User: The target is a response regulator from Variovorax.

Target sequence: MTTTVYAVGPCPDERKWIESALAQCVDAIVFLDDGAALLARVPTGPGACLLTSADADEAATLKLVRELRRRGATLPVIVLGPHSAFRTAVDIARLDATDFLERPVSVRQLRAAVRRVCFDVK

Starting minibinder sequence: FEEDVRRLLEAVGNGELSREEGYDELARIMPYIAAAFELTDGEARRLARIFRNFIDNVADRRAAQ

The two are predicted to dock like this:
């Protein structure tokens, strides 16, 4: 199984951190410009997941995930969100195959989340 | 319910609760949260995992100070 992480939203510094944190953990990391690029060709198949950053716009992030689910996509999603995002955590918990990590995220936390969604039973 | 979770996190951050005591308090209030939002068992487990990560982060920040 080829493991590919698709990323939407990280700023340039966060992209570098993600590349370093997931090195040797996944086969490929694909950074997409925005949610529209993801929605144009939703990845399918085992081993794919979406990593998205919600710091700048939590509402847009939730809208992206809800649209994926509305279209019937089962792509697992990991949302990186701001501190004290209680309401967002509840909203994420209601979404299928969606997880939330509060910043600051450790390398261990990110790898565990990716392994859980890409390698464990979905 | 947000306030209950905020107080729990604050108590762990202040050292009033240990990490493990925070998990215990979370387990005590989760049924009320699940009922209030009408969460399924699966949704409640996801939310509990998310809140445990919040506890871990607050505890880790305290230890780093």
């Amino acid at each position: 199984m080829t493991t590919t992480v698709y990323a939407v939203g990280p700023c340039p510094d966060e992209r570098k951190w993600i590349e370093s944190a997931l090195a040797q953990c996944v086969d490929a990391i694909v950074f997409l410009d925005d949610g529209a690029a993801l929605l144009a060709r939703v990845p399918t198949g085992p081993g794919a997941c979406l990593l998205t950053s919600a710091d700048a716009d939590e509402a847009a992030t939730l809208k992206l995930v809800r649209e994926l689910r509305r279209r019937g996509a089962t792509l697992p999603v990991i949302v990186l969100g701001p501190h004290s995002a209680f309401r967002t955590a509840v909203d994420i918990a209601r979404l299928d195959a969606t997880d939330f990590l509060e910043r600051p995220v450790s390398v261990r936390q990110l790898r565990a989340a990716v392994r859980r969604v890409c390698f464990d039973v979905k | 319910f947000e306030e209950d979770v905020r107080r729990l996190l604050e108590a762990v951050g202040n050292g009033e609760l240990s990490r493990e005591e925070g998990y215990d308090e979370l387990a005590r209030i989760m049924p009320y949260i699940a009922a209030a939002f009408e969460l399924t068992d699966g949704e409640a487990r996801r939310l509990a995992r998310i809140f445990r990560n919040f506890i871990d982060n607050v505890a880790d920040r305290r230890a780093a100070q």

Expert: The structures and binding outcomes discussed here are all predictions, with no experimental measurements behind them.

User: Say we engineer L47N into the binder. Gain, loss, or no real change in binding?

Expert: A large predicted loss. L47, on the binder's third helix, rests against the target's A89, V90 and A93, and with asparagine there is no reliable model of the complex. A polar amide probably fares badly on this nonpolar patch, where it gives up water and finds few hydrogen-bond partners.

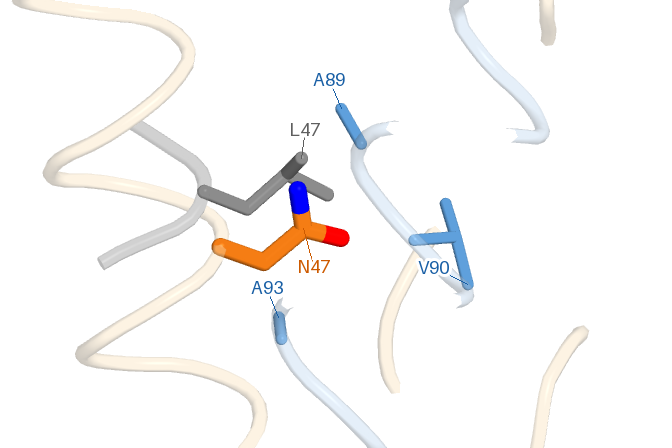
L47N beside target A89, V90 and A93, with the old side chain gray, the new one orange and target residues blue. Only one of the repeated predictions is pictured each time, with dashes for its possible hydrogen bonds; the text counts only contacts that most of the models share.

User: Compared with the starting design, does the F1P version bind better?

Expert: Yes, predicted binding improves, and this version becomes the current lead. The binder's first residue only grazes target F86, whether it is phenylalanine or proline, so the contacts don't explain the gain.

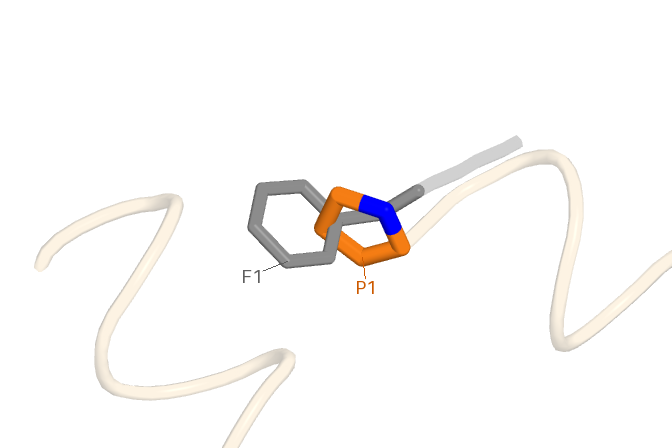
F1P, with no target residue near enough to draw.

User: Gain, loss or no change from F37L?

Expert: No real change is predicted, so the lead keeps F37. At this spot on the binder's second helix, either residue lies against target F86 and V90 and hydrogen-bonds through its backbone to target R94. The aromatic ring seems dispensable.

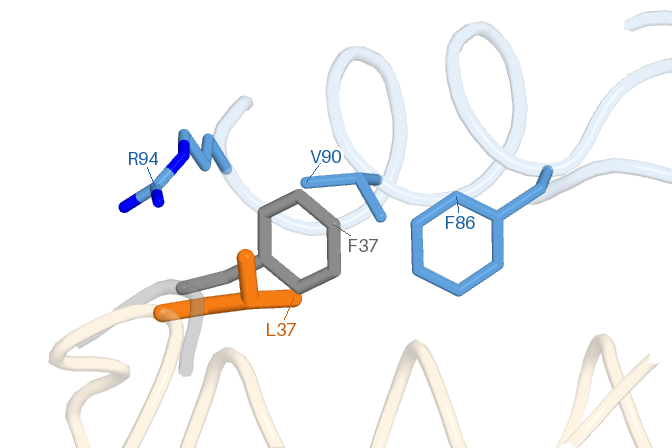
F37L with target F86, V90 and R94.

User: Say we make V5S, E43K and I50M together. Does binding gain, lose or hold?

Expert: It is predicted to lose heavily. Binder S5 still meets target F86, and M50 adds target D99 to the contacts with A89 and F100. Binder K43 leaves target A93, stays on R94, hydrogen-bonds to its backbone and forms a salt bridge with D96. Meanwhile, binder R46 loses its hold on target A93. That disruption may outweigh the new contacts, but no single change can be blamed.

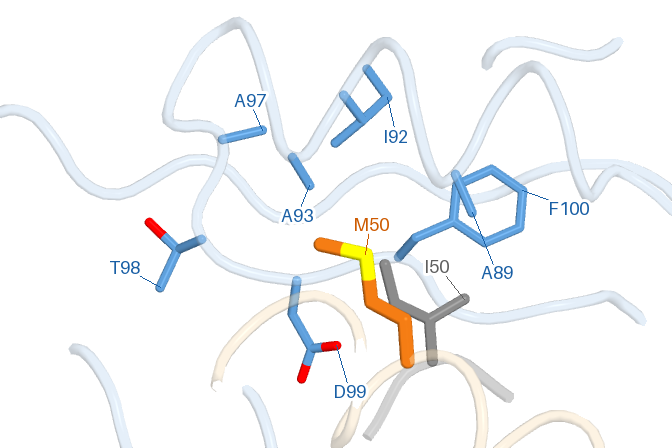
I50M with target residues including A89, D99 and F100.

User: Against the current lead, does F37Y improve binding?

Expert: No, predicted binding is on a par, and the change is not kept. Tyrosine preserves the contacts with target F86 and V90 and the backbone hydrogen bond to target R94. Its hydroxyl appears to be tolerated without adding anything.

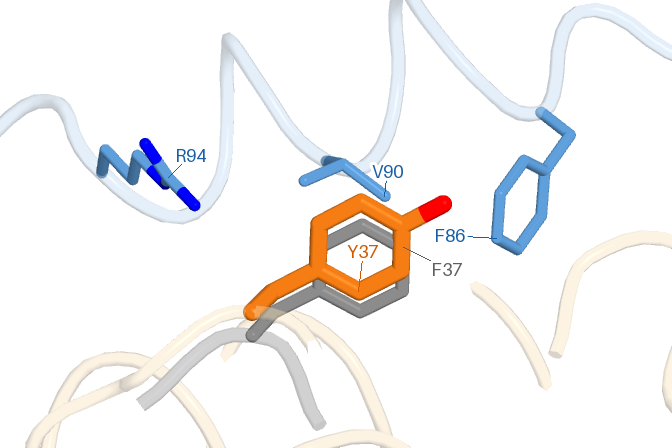
F37Y with target F86, V90 and R94.

User: Gain, loss or no change from F54L?

Expert: A predicted loss. F54, on the binder's third helix, spans A89 on a target helix and F100 and E102 on a target strand. Leucine retains only E102, suggesting that it is too small to fill this space. A new contact between binder I50 and target I92 does not make up the difference.

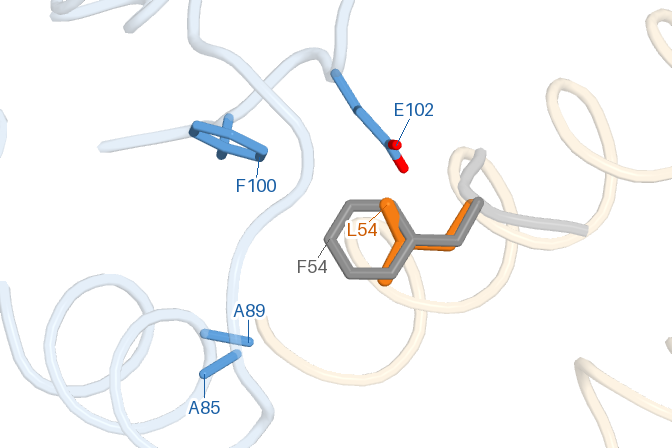
F54L with target A85, A89, F100 and E102.

User: Suppose we put R7E into the binder. Gain, loss, or no real change?

Expert: No real change is expected, so R7 stays. Neither residue makes lasting contact with the target from this position on the binder's first helix.

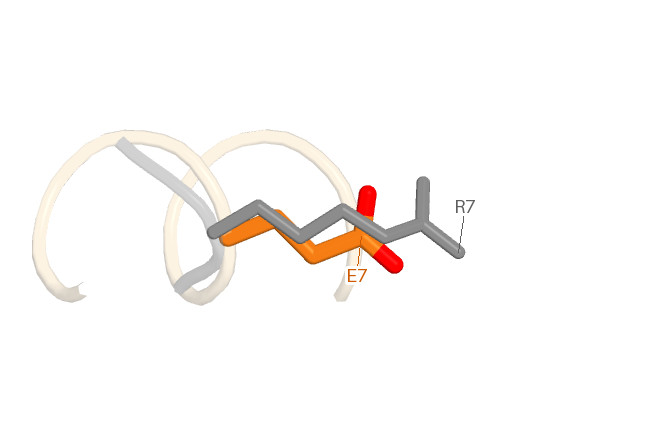
R7E, with no target residue close enough to show.

User: Does the L47W version bind better than the current lead?

Expert: No, predicted binding declines sharply. Leucine's fit against target A89, V90 and A93 gives way to a complex that cannot be modelled with confidence. Tryptophan is hydrophobic but probably too bulky. Taken with L47N, this suggests the site selects for both size and nonpolar character.

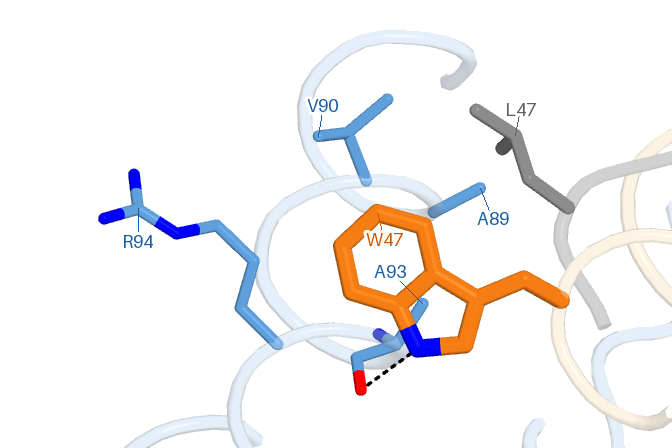
L47W with target A89, V90, A93 and R94.

User: Gain, loss or no change from V5W, E43Y and I50L together?

Expert: A large predicted loss. In the lead, binder V5 touches target F86, binder E43 meets target A93 and R94, and binder I50 sits on target A89 and F100. The variant has no dependable placement on the target. Crowding by the new aromatic rings is plausible, though the trial doesn't separate the changes.

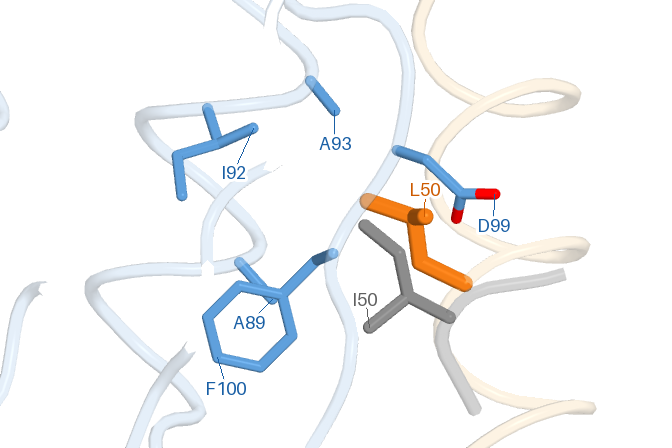
I50L with target residues including A89, I92 and F100.

User: Say we introduce R46D. Does binding rise, fall or stay level?

Expert: It is predicted to fall steeply. R46, on the binder's third helix, leans on target A93, hydrogen-bonds to the backbone of A93 and L95, and forms a salt bridge with D96. Aspartate loses all of this and puts a negative charge near target D96, probably turning attraction into repulsion.

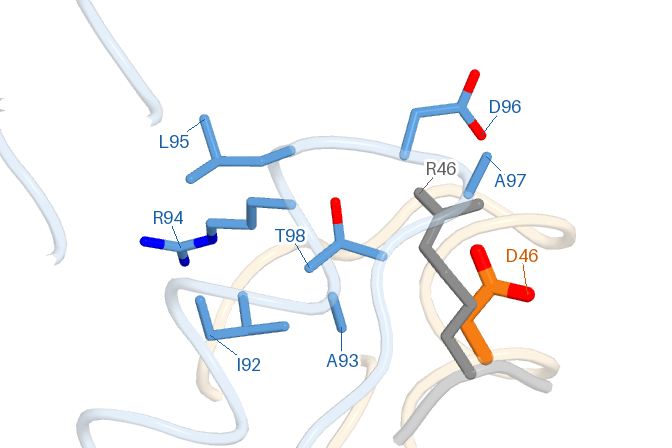
R46D with target residues including A93, L95 and D96.

User: Compared with the current lead, does combining E2D, R46A and R49P improve binding?

Expert: No, computed binding is far worse, and no trustworthy bound arrangement emerges. In the lead, binder E2 touches target F86, binder R46 holds the target around D96, and binder R49 pairs with target D99. Alanine cannot supply arginine's polar bonds, and proline may distort the third helix, but each change's share is unknown.

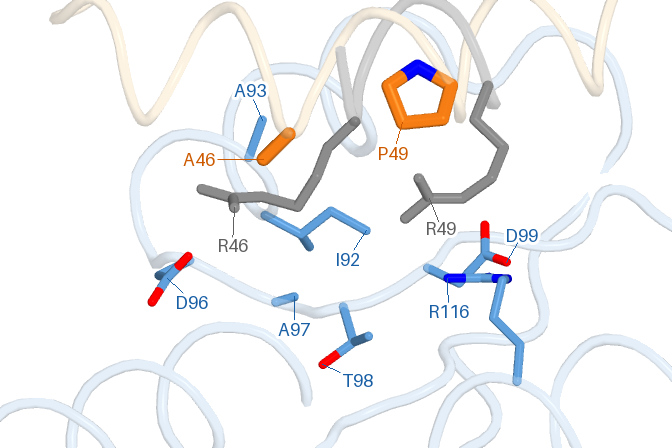
R46A and R49P with target residues including A93, D96, D99 and R116.

User: Gain, loss or no change from N53T?

Expert: Essentially no change in predicted binding, and the lead keeps N53. That binder residue hydrogen-bonds to the backbone of target E102, whereas threonine makes no consistent contact. Binder N57 also loses its bond to the same backbone, so these bonds appear to contribute little.

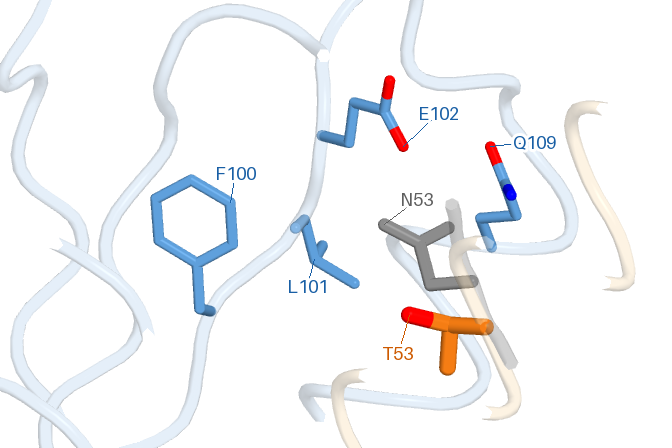
N53T with target F100, L101, E102 and Q109.

User: Say we build in R46M, R49L and F54I. Gain, loss, or no real change?

Expert: A large predicted loss. Binder M46 touches target A93 and T98 but lacks arginine's hydrogen bonds and salt bridge. Binder L49 gives up target D99 and R116, and I54 keeps target E102 while losing A89 and F100. Elsewhere, binder I50 and F51 pick up target I92 and A89 respectively, and binder E43 slips off target A93. Lost charge pairing and the missing ring could both matter.

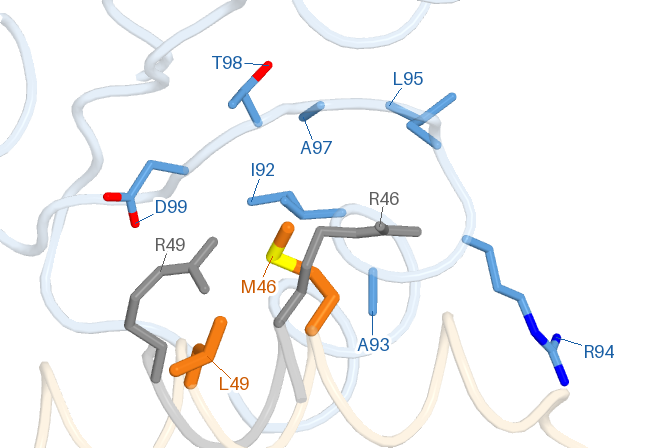
R46M and R49L with target residues including A93, L95, T98 and D99.

User: Does a version with E2D, F37L and F51L bind better than the current lead?

Expert: Yes, predicted binding improves, and all three changes join F1P in the current lead. Binder D2 stays against target F86 and adds a salt bridge to R87, while L37 and L51 preserve the phenylalanines' contacts. Binder P1 and L47 now settle onto target F86, and binder I50 reaches target I92, although binder N57 loses its hydrogen bond to target Q109.

The salt bridge and a closer fit around target F86 may both help. F37L is neutral alone, which suggests that the gain involves the other changes or the combination.

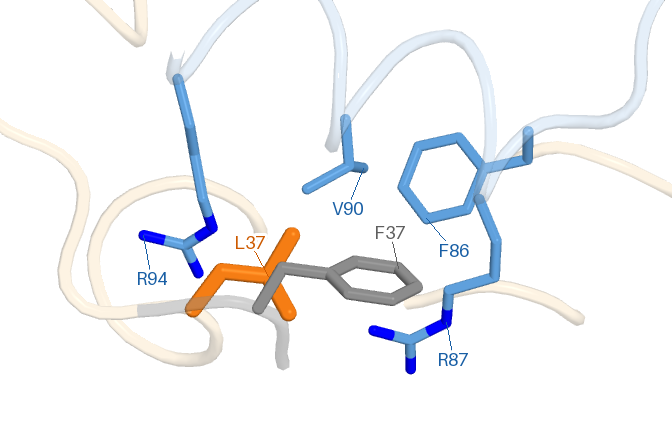
F37L with target F86, R87, V90 and R94.

User: Gain, loss or no change from R6E?

Expert: A large predicted loss. Neither arginine nor glutamate keeps a stable contact with the target from this site on the binder's first helix, so the contacts offer no explanation.

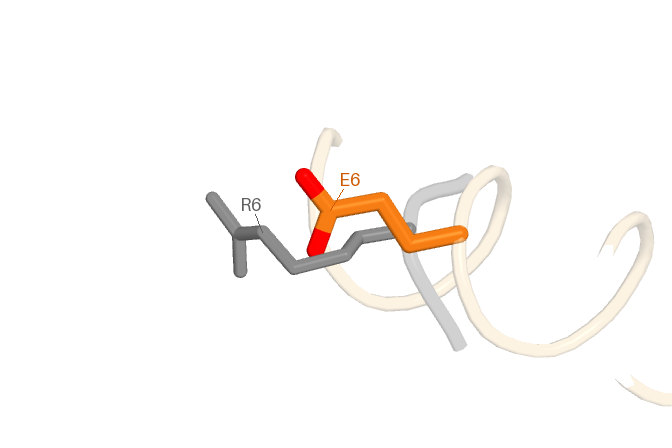
R6E, with no target residue within drawing range.

User: Suppose we make F54I by itself. Does binding gain, lose or hold?

Expert: It is expected to lose a great deal. In the current lead, binder F54 nestles among target S84, A89, F100 and E102, while isoleucine merely brushes H83, S84 and E102. As with leucine, a smaller aliphatic side chain seems unable to match the ring's reach to A89 and F100.

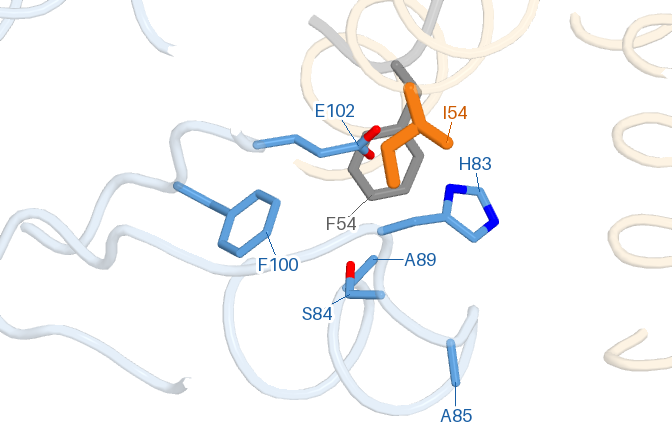
F54I with target residues including S84, A89, F100 and E102.

User: Against the current lead, does N57D improve binding?

Expert: No, predicted binding declines greatly. N57, on the binder's third helix, lies against target E102 and hydrogen-bonds to its backbone and side chain. With aspartate, the binder's placement becomes uncertain. The change swaps a hydrogen-bond donor for a negative charge beside a glutamate. Since the backbone bond disappears harmlessly with N53T, repulsion or loss of the side-chain bond is the likelier cause.

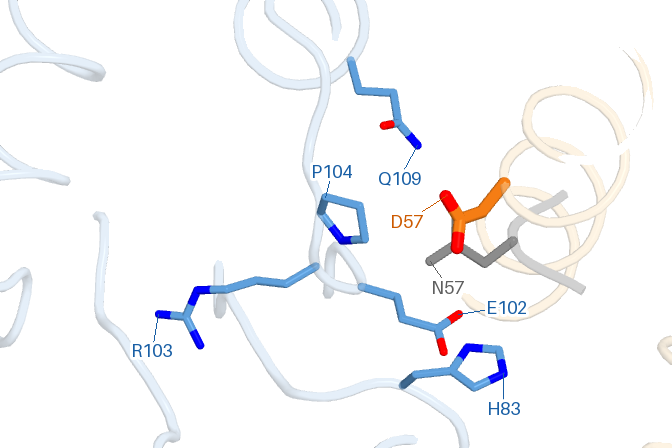
N57D with target residues including H83, E102 and Q109.

User: Which design comes out best overall?

Expert: The one carrying F1P, E2D, F37L and F51L. It is predicted to bind far better than the starting design, and its interface is modelled with confidence.

Final sequence: PDEDVRRLLEAVGNGELSREEGYDELARIMPYIAAALELTDGEARRLARILRNFIDNVADRRAAQ

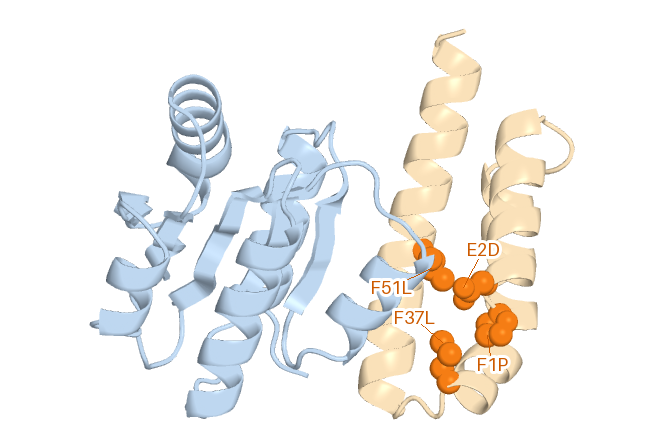
The final complex, with the target pale blue, the binder pale orange and the side chains changed by F1P, E2D, F37L and F51L as orange spheres.

User: What does this target want from a binder?

Expert: The predictions favor a well-fitted hydrophobic surface over target F86, A89, V90, A93 and F100. The binder's third helix supplies much of it, with a medium-sized nonpolar residue at L47, an aromatic ring at F54, and I50 between them. Binder P1, V5, L37 and L51 gather around target F86, and position 37 accepts leucine, phenylalanine or tyrosine.

Around that core, they favor complementary polar groups: binder R46 for target D96 and the nearby backbone, and a neutral hydrogen-bond donor at binder N57 for target E102. Binder R49 pairs with target D99 and binder D2 with target R87, though neither is tested alone.

They argue against a polar or oversized residue at binder position 47, smaller aliphatic residues at 54, and negative charge at 46 or 57. They also favor keeping binder R6 over glutamate, even though it has no steady partner on the target.